The starting design is an antibody Fv that sits against strands and neighboring loops of a thioesterase from Bacilli.

Target sequence: MIGVKKIVVKDEDIDGLNHVNNSVYLNYLETARENWYINAAGYSYEDFHKENLGTAVLRIDILYKKEAVLHDVLSVTTTPKKLGNTSFVFEQKIRNEKDEVVCEAVVTKVMIDLTTRKSVPVIDSIARNF

Starting design: VH: QVQLVQSGAEVKKPGASVKVSCKASGYEFLLYNIHWVRQAPGQGLEWMGYINPEDGNTKYHQNFKDRVTMTRDTSISTAYMELSRLRSDDTAVYYCARTAVPHYDSNIFSYWGQGTTVTVSS VL: DIVMSQSPSSLSASVGDRVTITCKSSQSIYSDILENNLLAWYQQKPGKSPKLLIYWASRRFSGVPDRFSGSGSGTDFTLTISSLQPEDFATYYCQQGYSGATFGQGTKLEIK

Predicted starting complex, target first:
């Protein structure tokens, strides 16, 4: 299932060059992945905690293609790309309201048991979307 | 570049059905709803509904919900609108349209098909 | 349905004129998520598909000349053409995109 998260660029997102700060794009991507777990996997932050599970970012490959400015309406798409035993990969794209790609990323995540801090098999709720 | 290319004109008799196709290209087909809008001769624009191509879910305007069926074939990036039990006042140009933003939140149409003329006459 | 009341239904004007078309919605069309009014203006020429001019009440779509502008809030919206050109003779529609879609009845703009 492809996730879609809408974000309106706010003043606090803007750097001294009047554009969205490069590090803020990582926050947009993270927010969209959190939204994907809720909407695609049916797993909230509280559900992860209850089952003593988490995810960690192993790697992000990010490309900045266009700048975004205050009041832009951005759409962040999150697409399941690859499933491993304990890891999974999202492809994420950020588009502006004119359907232009602003940012692309490939995000590798690892499923973690929060008690042992060791990787565990990807849960079925996530895996079945791949 | 985004394109929506519709099937050709149709002439039908009252009581028949028509199925119009809309082939999409130049974008990720699953990300955007396909809407259908019609225009009777000399009249304004009338929204009929949409389909979400990812899951096939539809929303129909109440005036059409008993007679319209919207489907898609994701393997060929094509949406379909079928209108049954045709009447003479169903004579119109039928458009498919896509929004600028993915799926929901704003039903404003930045891309339109060329239109398909459907004529219903006895 | 949200009713879109468009005025006037027809208008005659000369090249170079400023024209104004109004549109009223029967209720608010403001999206809290997008932080915009979901109001569009389209231009349609005979035998052609509608073309998007203005979205979210005031934002000009790509490739649209800057003589086209939109304004308004609440339920009252306006399309303005600041200096009419020969290619601007067409029918103009407003449309709400908040709940389904509903179009105004159109304004036919003709050369005087």
């Amino acid at each position: 299932m492809i996730g879609v998260k809408k974000i309106v660029v706010k003043d606090e997102d803007i750097d001294g060059l009047n554009h969205v700060n490069n590090s803020v794009y990582l926050n947009y991507l993270e927010t969209a992945r959190e939204n994907w777990y809720i909407n695609a996997a049916g797993y909230s932050y509280e559900d992860f905690h209850k089952e003593n599970l988490g995810t960690a970012v192993l790697r992000i490959d990010i490309l900045y293609k266009k700048e975004a400015v205050l009041h832009d309406v951005l759409s962040v798409t999150t697409t399941p790309k690859k499933l491993g035993n304990t890891s999974f990969v999202f492809e994420q794209k950020i588009r502006n309201e004119k359907d232009e790609v602003v940012c692309e990323a490939v995000v590798t995540k690892v499923m973690i048991d929060l008690t042992t801090r060791k990787s565990v098999p990807v849960i079925d709720s996530i895996a079945r979307n791949f | 570049q985004v394109q929506l290319v519709q099937s050709g004109a149709e002439v039908k008799k009252p009581g028949a059905s028509v199925k119009v196709s809309c082939k999409a290209s130049g974008y990720e087909f699953l990300l955007y709803n396909i809407h259908w809008v019609r225009q009777a001769p000399g009249q304004g624009l009338e929204w009929m509904g949409y389909i979400n191509p990812e899951d096939g879910n539809t929303k129909y305007h109440q005036n059409f919900k008993d007679r319209v069926t919207m489907t898609r074939d994701t393997s060929i990036s094509t949406a379909y609108m079928e209108l049954s039990r045709l009447r003479s006042d169903d004579t119109a140009v039928y458009y498919c349209a896509r929004t600028a933003v993915p799926h929901y939140d704003s039903n404003i149409f930045s891309y339109w098909g060329q239109g398909t003329t459907v004529t219903v006459s006895s | 349905d949200i009713v879109m009341s468009q005025s006037p239904s027809s208008l005659s004007a000369s090249v170079g004129d400023r024209v104004t078309i109004t549109c009223k919605s029967s209720q608010s069309i403001y999206s809290d998520i997008l932080e915009n009014n979901l109001l569009a203006w389209y231009q349609q020429k005979p035998g052609k598909s509608p073309k998007l001019l203005i979205y979210w009440a005031s934002r000009r779509f790509s490739g649209v000349p800057d003589r086209f502008s939109g304004s308004g809030s609440g339920t009252d919206f306006t399309l303005t053409i600041s200096s009419l050109q020969p290619e601007d003779f067409a029918t103009y529609y407003c449309q709400q995109g908040y709940s389904g879609a509903t179009f105004g009845q159109g304004t036919k703009l003709e050369i005087k």

All complexes here are modeled, and all outcomes are predicted from them rather than measured. H: and L: mark the binder's heavy and light chains, target residues have no prefix, and numbering is sequential along each chain.

On the strands, H:Pro102 of CDR-H3 rests against Val4 and Ser75. L:Tyr55, L:Trp56 and L:Arg59 gather around Glu97 in a target loop, while H:Tyr32 and H:Arg98 engage nearby Asp99. Each step mutates the running best, initially this design.

The first step pairs H:E54N with H:H103G. H:Glu54 hydrogen-bonds to the Ile2 backbone, and H:His103 only grazes Val4. Predicted affinity rises sharply, and both mutations are kept. Asparagine and glycine preserve those contacts, although Lys6 loses a hydrogen bond to H:Tyr104 and a salt bridge to H:Asp105. The contacts do not explain the gain.

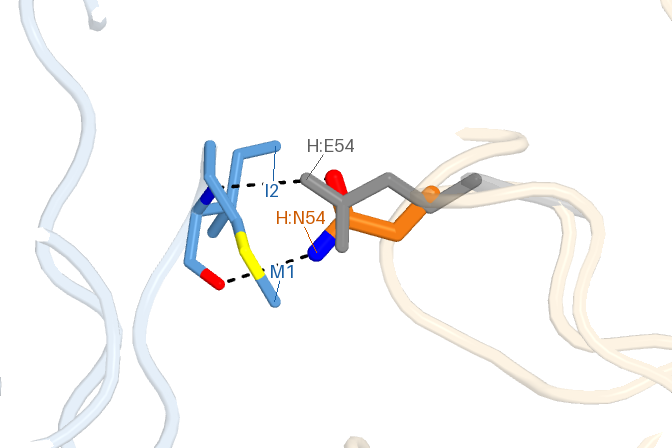
H:E54N beside Met1 and Ile2, with the old side chain gray, the new one orange and target residues blue. Only one of the repeated predictions is pictured each time, with dashes for its possible hydrogen bonds; a bond that most other predictions lack is treated as absent in the text.

Next come H:L30I and H:N54Y, where the leucine lies against Ile2 and the asparagine bonds to its backbone. The variant ranks far lower and is dropped. It cannot be placed reliably on the target, so crowding around Ile2 by the larger tyrosine is only a guess.

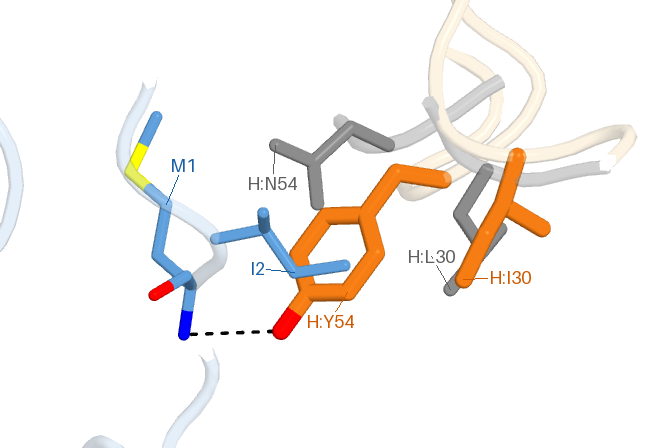
H:N54Y and H:L30I near Met1 and Ile2.

H:P102W replaces the proline that touches Val4 and Ser75 and hydrogen-bonds through its backbone to Lys6. Alongside it, L:E35W replaces a glutamate that contacts Val8 and pairs with Lys10. The predicted effect is strongly negative, and neither is kept. No dependable binding mode emerges, perhaps because the bulky rings do not fit.

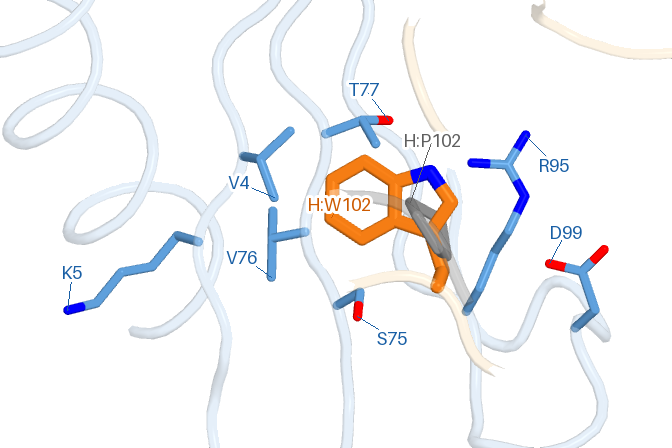
H:P102W with Val4, Ser75, Thr77 and Arg95.

H:P102S gives the same proline a small polar replacement, while L:W56V shrinks the tryptophan lying against Val73 and Glu97. This is predicted to be very damaging, so the running best stands. The model again finds no reliable placement, and lost nonpolar packing at either site could be responsible.

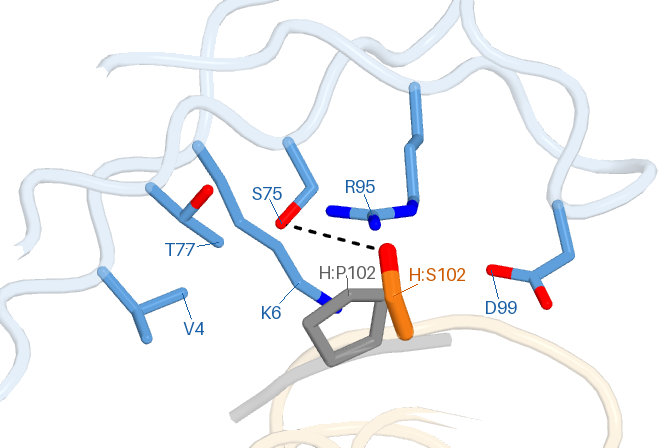
H:P102S with Val4, Lys6 and Ser75.

H:D55N and H:Y104D alter the periphery: H:Asp55 just brushes Met1, and H:Tyr104 now has no persistent target contact. The variant ranks higher and becomes the running best. The new residues are no more engaged than the old, and H:Val101 eases away from Glu97. A negative charge has moved between binder loops, but no contact accounts for the benefit.

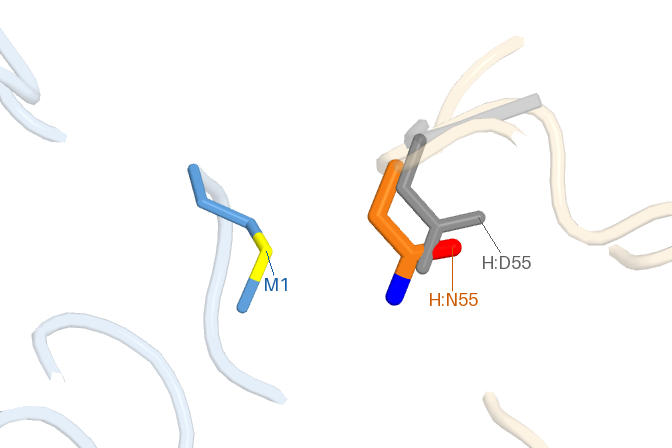
H:D55N next to Met1.

The following step combines H:V101L with L:I33D. The valine lightly touches Lys6, Ser75 and Glu97, and the isoleucine leans on Lys6. Predicted affinity falls, and the pair is discarded. H:Leu101 fits against Lys6 and Glu97, but L:Asp33 merely grazes Val8 and forms no salt bridge with Lys6. Losing the isoleucine's packing may outweigh what leucine adds.

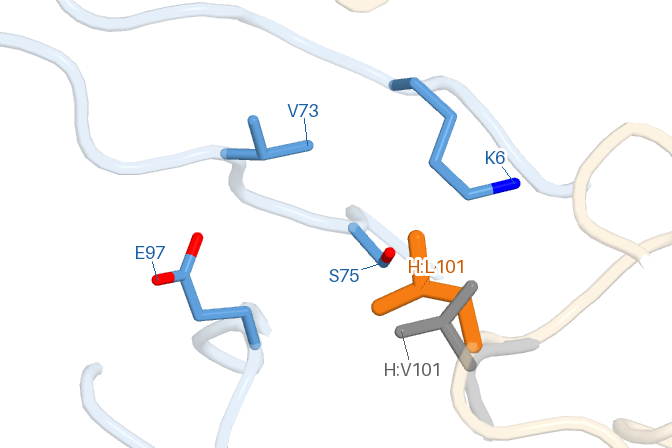
H:V101L among Lys6, Val73, Ser75 and Glu97.

H:V101Y revisits that loosely engaged valine, while L:E35I removes the glutamate at Val8 and Lys10. Predicted affinity is about unchanged, and the running best stays. H:Tyr101 meets Val73 and Glu97, L:Ile35 meets His71, and H:Pro102 trades Val4 and Lys6 for Thr77, Arg95 and a backbone hydrogen bond to Ser75. Gains and losses seem to cancel.

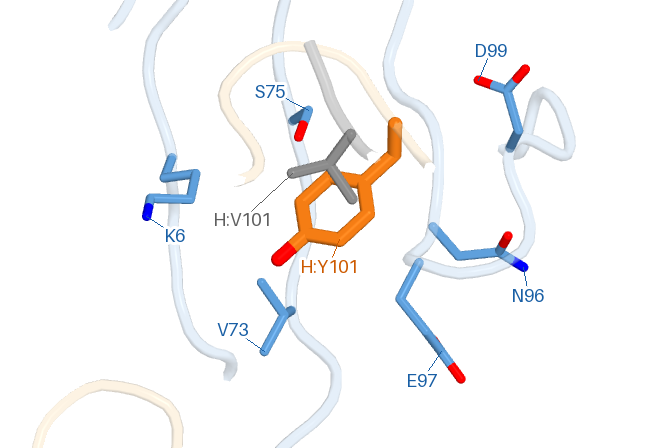
H:V101Y with Lys6, Val73, Ser75 and Glu97.

H:G103H restores histidine where glycine skims Val4, and H:D105G removes a side chain resting on Lys6. Together they are expected to reduce affinity greatly and are set aside. Histidine packs against Val4 and H:Val101 regains Glu97, but neither H:Gly105 nor L:Ile33 holds Lys6. Uncovering that lysine, or changing the loop's shape, may be the cost.

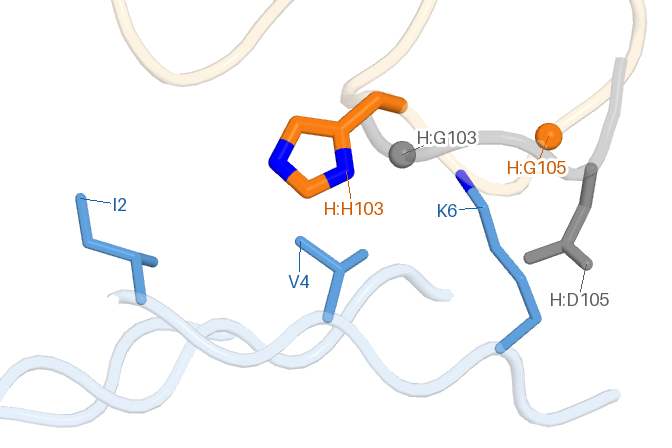
H:G103H and H:D105G near Ile2, Val4 and Lys6.

H:L31I and H:A100L change a leucine lying on Ile2 and Thr77 and an alanine just reaching Asp99. The predicted effect is positive, and both carry forward. H:Ile31 keeps the old contacts and adds Arg95, while H:Leu100 only brushes Glu97. H:Val101 settles against Lys6 and Glu97, and H:Asp105 recovers its salt bridge, though H:Tyr32 loses its packing on Asp99. Part of the gain may be indirect, through a better-seated CDR-H3.

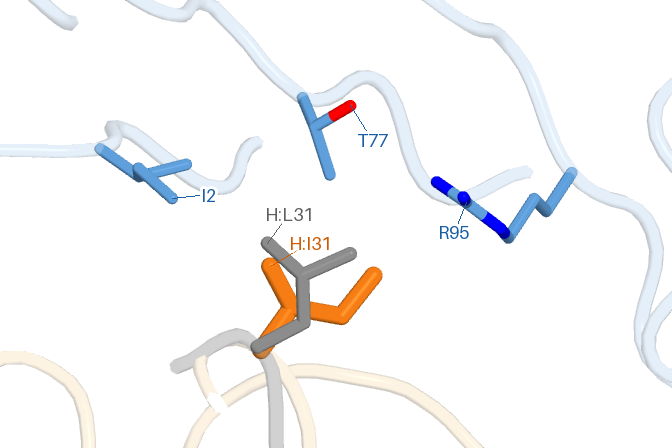
H:L31I with Ile2, Thr77 and Arg95.

In CDR-L2, L:W56R accompanies L:R59A. The tryptophan covers Val73 and Glu97, while L:Arg59 pairs with Glu97 and bonds to the His71 backbone. The variant ranks lower and is not retained. L:Arg56 keeps Val73 and forms its own salt bridge to Glu97, but L:Ala59 is disengaged and L:Tyr55 loses its hydrogen bond. A relocated charge apparently cannot replace the whole network.

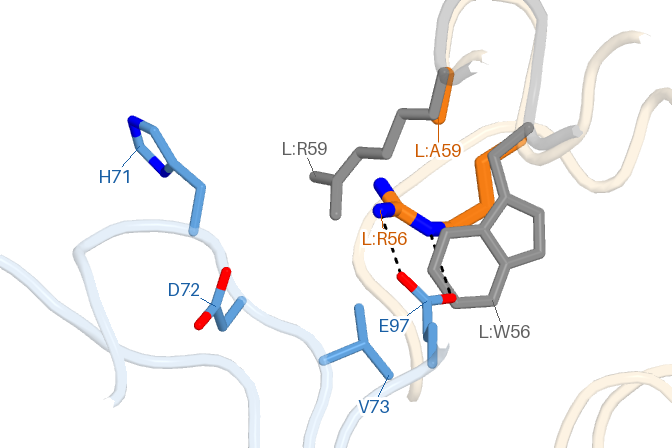
L:W56R and L:R59A beside His71, Val73 and Glu97.

H:R98F replaces the salt-bridge partner of Asp99, and L:Y55W replaces a framework tyrosine that packs against Glu97 and hydrogen-bonds to it. Predicted affinity falls steeply, leaving the running best in place. Phenylalanine makes no lasting contact, tryptophan keeps only the packing, and contacts with Ile2 and Arg95 also loosen. The acidic loop probably needs polar partners more than aromatic bulk.

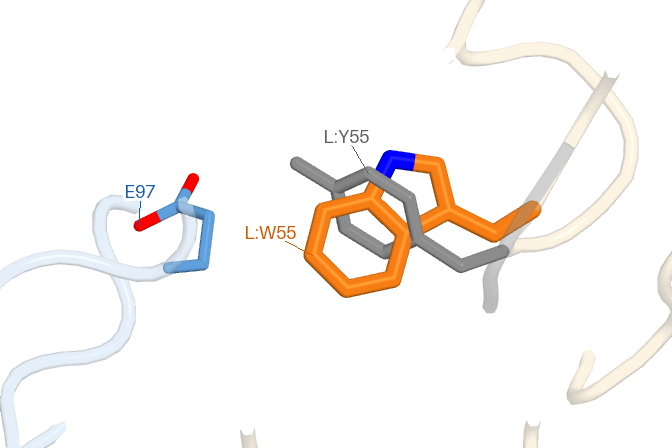
L:Y55W next to Glu97.

H:I31Y enlarges the residue touching Ile2, Thr77 and Arg95, while L:W56N takes the ring away from Val73 and Glu97. The pair is predicted to be highly damaging and is dropped. There is no trustworthy complex to inspect. However, every variant replacing L:Trp56 has ranked lower, suggesting that its broad surface matters, although it never changes alone.

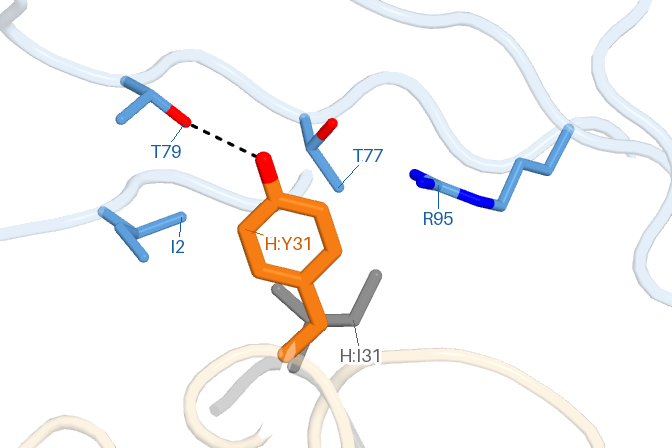
H:I31Y among Ile2, Thr77, Thr79 and Arg95.

H:N55R lengthens a residue that scarcely reaches Met1, and L:E35L makes the partner of Val8 and Lys10 nonpolar. These mutations are predicted to be tolerated, with no clear gain, and are not adopted. Arginine lies against Met1 and bonds to the Asn39 backbone, while leucine keeps Val8 but gives up the salt bridge. The effects may offset each other, or both may be small.

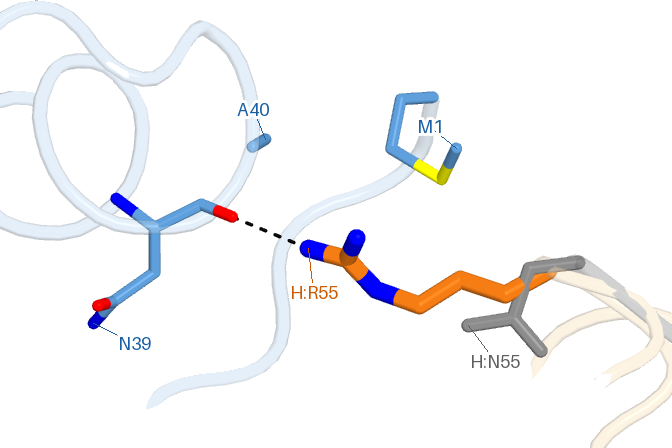
H:N55R near Met1, Asn39 and Ala40.

H:L30I, at the leucine against Ile2, is now combined with H:G103V, at the glycine skimming Val4 and Lys6. The step is expected to reduce affinity and is not kept. H:Ile30 retains Ile2 and H:Val103 gains a backbone hydrogen bond to Lys6, but H:Asp105 releases Lys6 and H:Asn54 stops packing against Ile2. Branching close to the backbone may disturb these neighbors.

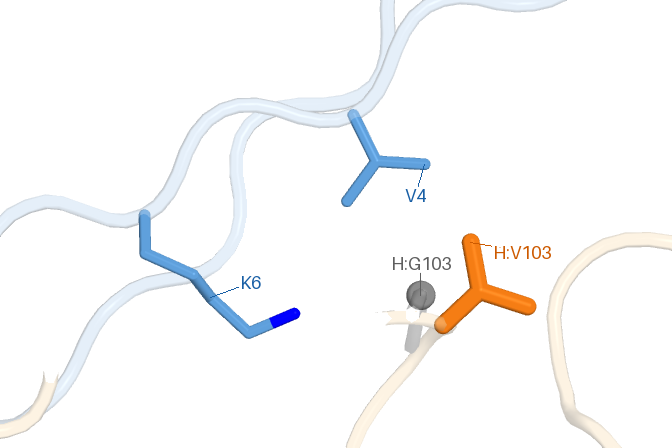
H:G103V beside Val4 and Lys6.

The overall best design carries H:L31I, H:E54N, H:D55N, H:A100L, H:H103G and H:Y104D. It ranks far higher than the start, and its interface is modeled with confidence.

Final design: VH: QVQLVQSGAEVKKPGASVKVSCKASGYEFLIYNIHWVRQAPGQGLEWMGYINPNNGNTKYHQNFKDRVTMTRDTSISTAYMELSRLRSDDTAVYYCARTLVPGDDSNIFSYWGQGTTVTVSS VL: DIVMSQSPSSLSASVGDRVTITCKSSQSIYSDILENNLLAWYQQKPGKSPKLLIYWASRRFSGVPDRFSGSGSGTDFTLTISSLQPEDFATYYCQQGYSGATFGQGTKLEIK

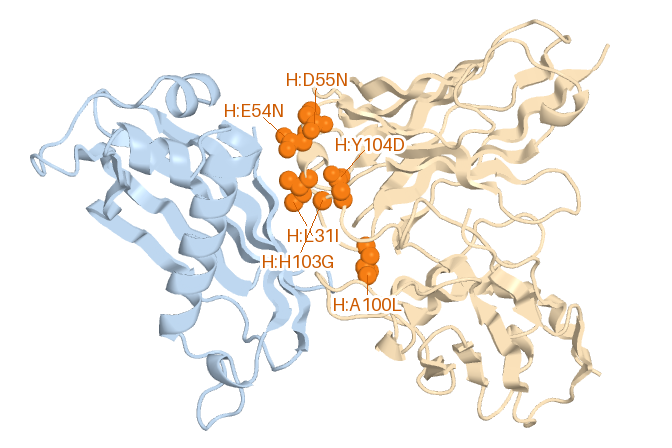
The final complex, with the target pale blue, the binder pale orange and side chains that differ from the start as orange spheres.

For this target, the predictions favor charged and hydrogen-bonding partners around the acidic loop: H:Arg98 and H:Tyr32 at Asp99, and L:Tyr55 and L:Arg59 at Glu97, with aromatic L:Trp56 spanning Glu97 and Val73. They favor compact nonpolar side chains nearby, with H:Pro102 on Val4 and Ser75, H:Leu30 on Ile2, and H:Ile31 on Ile2, Thr77 and Arg95. Neutral H:Asn54 bonds to the Ile2 backbone, and acidic H:Glu28 pairs with Arg95. Lys6 appears best served by acidic H:Asp105 plus packing from H:Val101, L:Ile33 and L:Leu34, with H:Gly103 in the loop alongside.

Positions H:55 and L:35 seem more forgiving. The predictions disfavor replacing H:Pro102 or L:Trp56, placing bulky rings beside Ile2, and stripping partners from Lys6, Glu97 or Asp99. Because the mutations come in pairs, each preference at a single position remains an inference.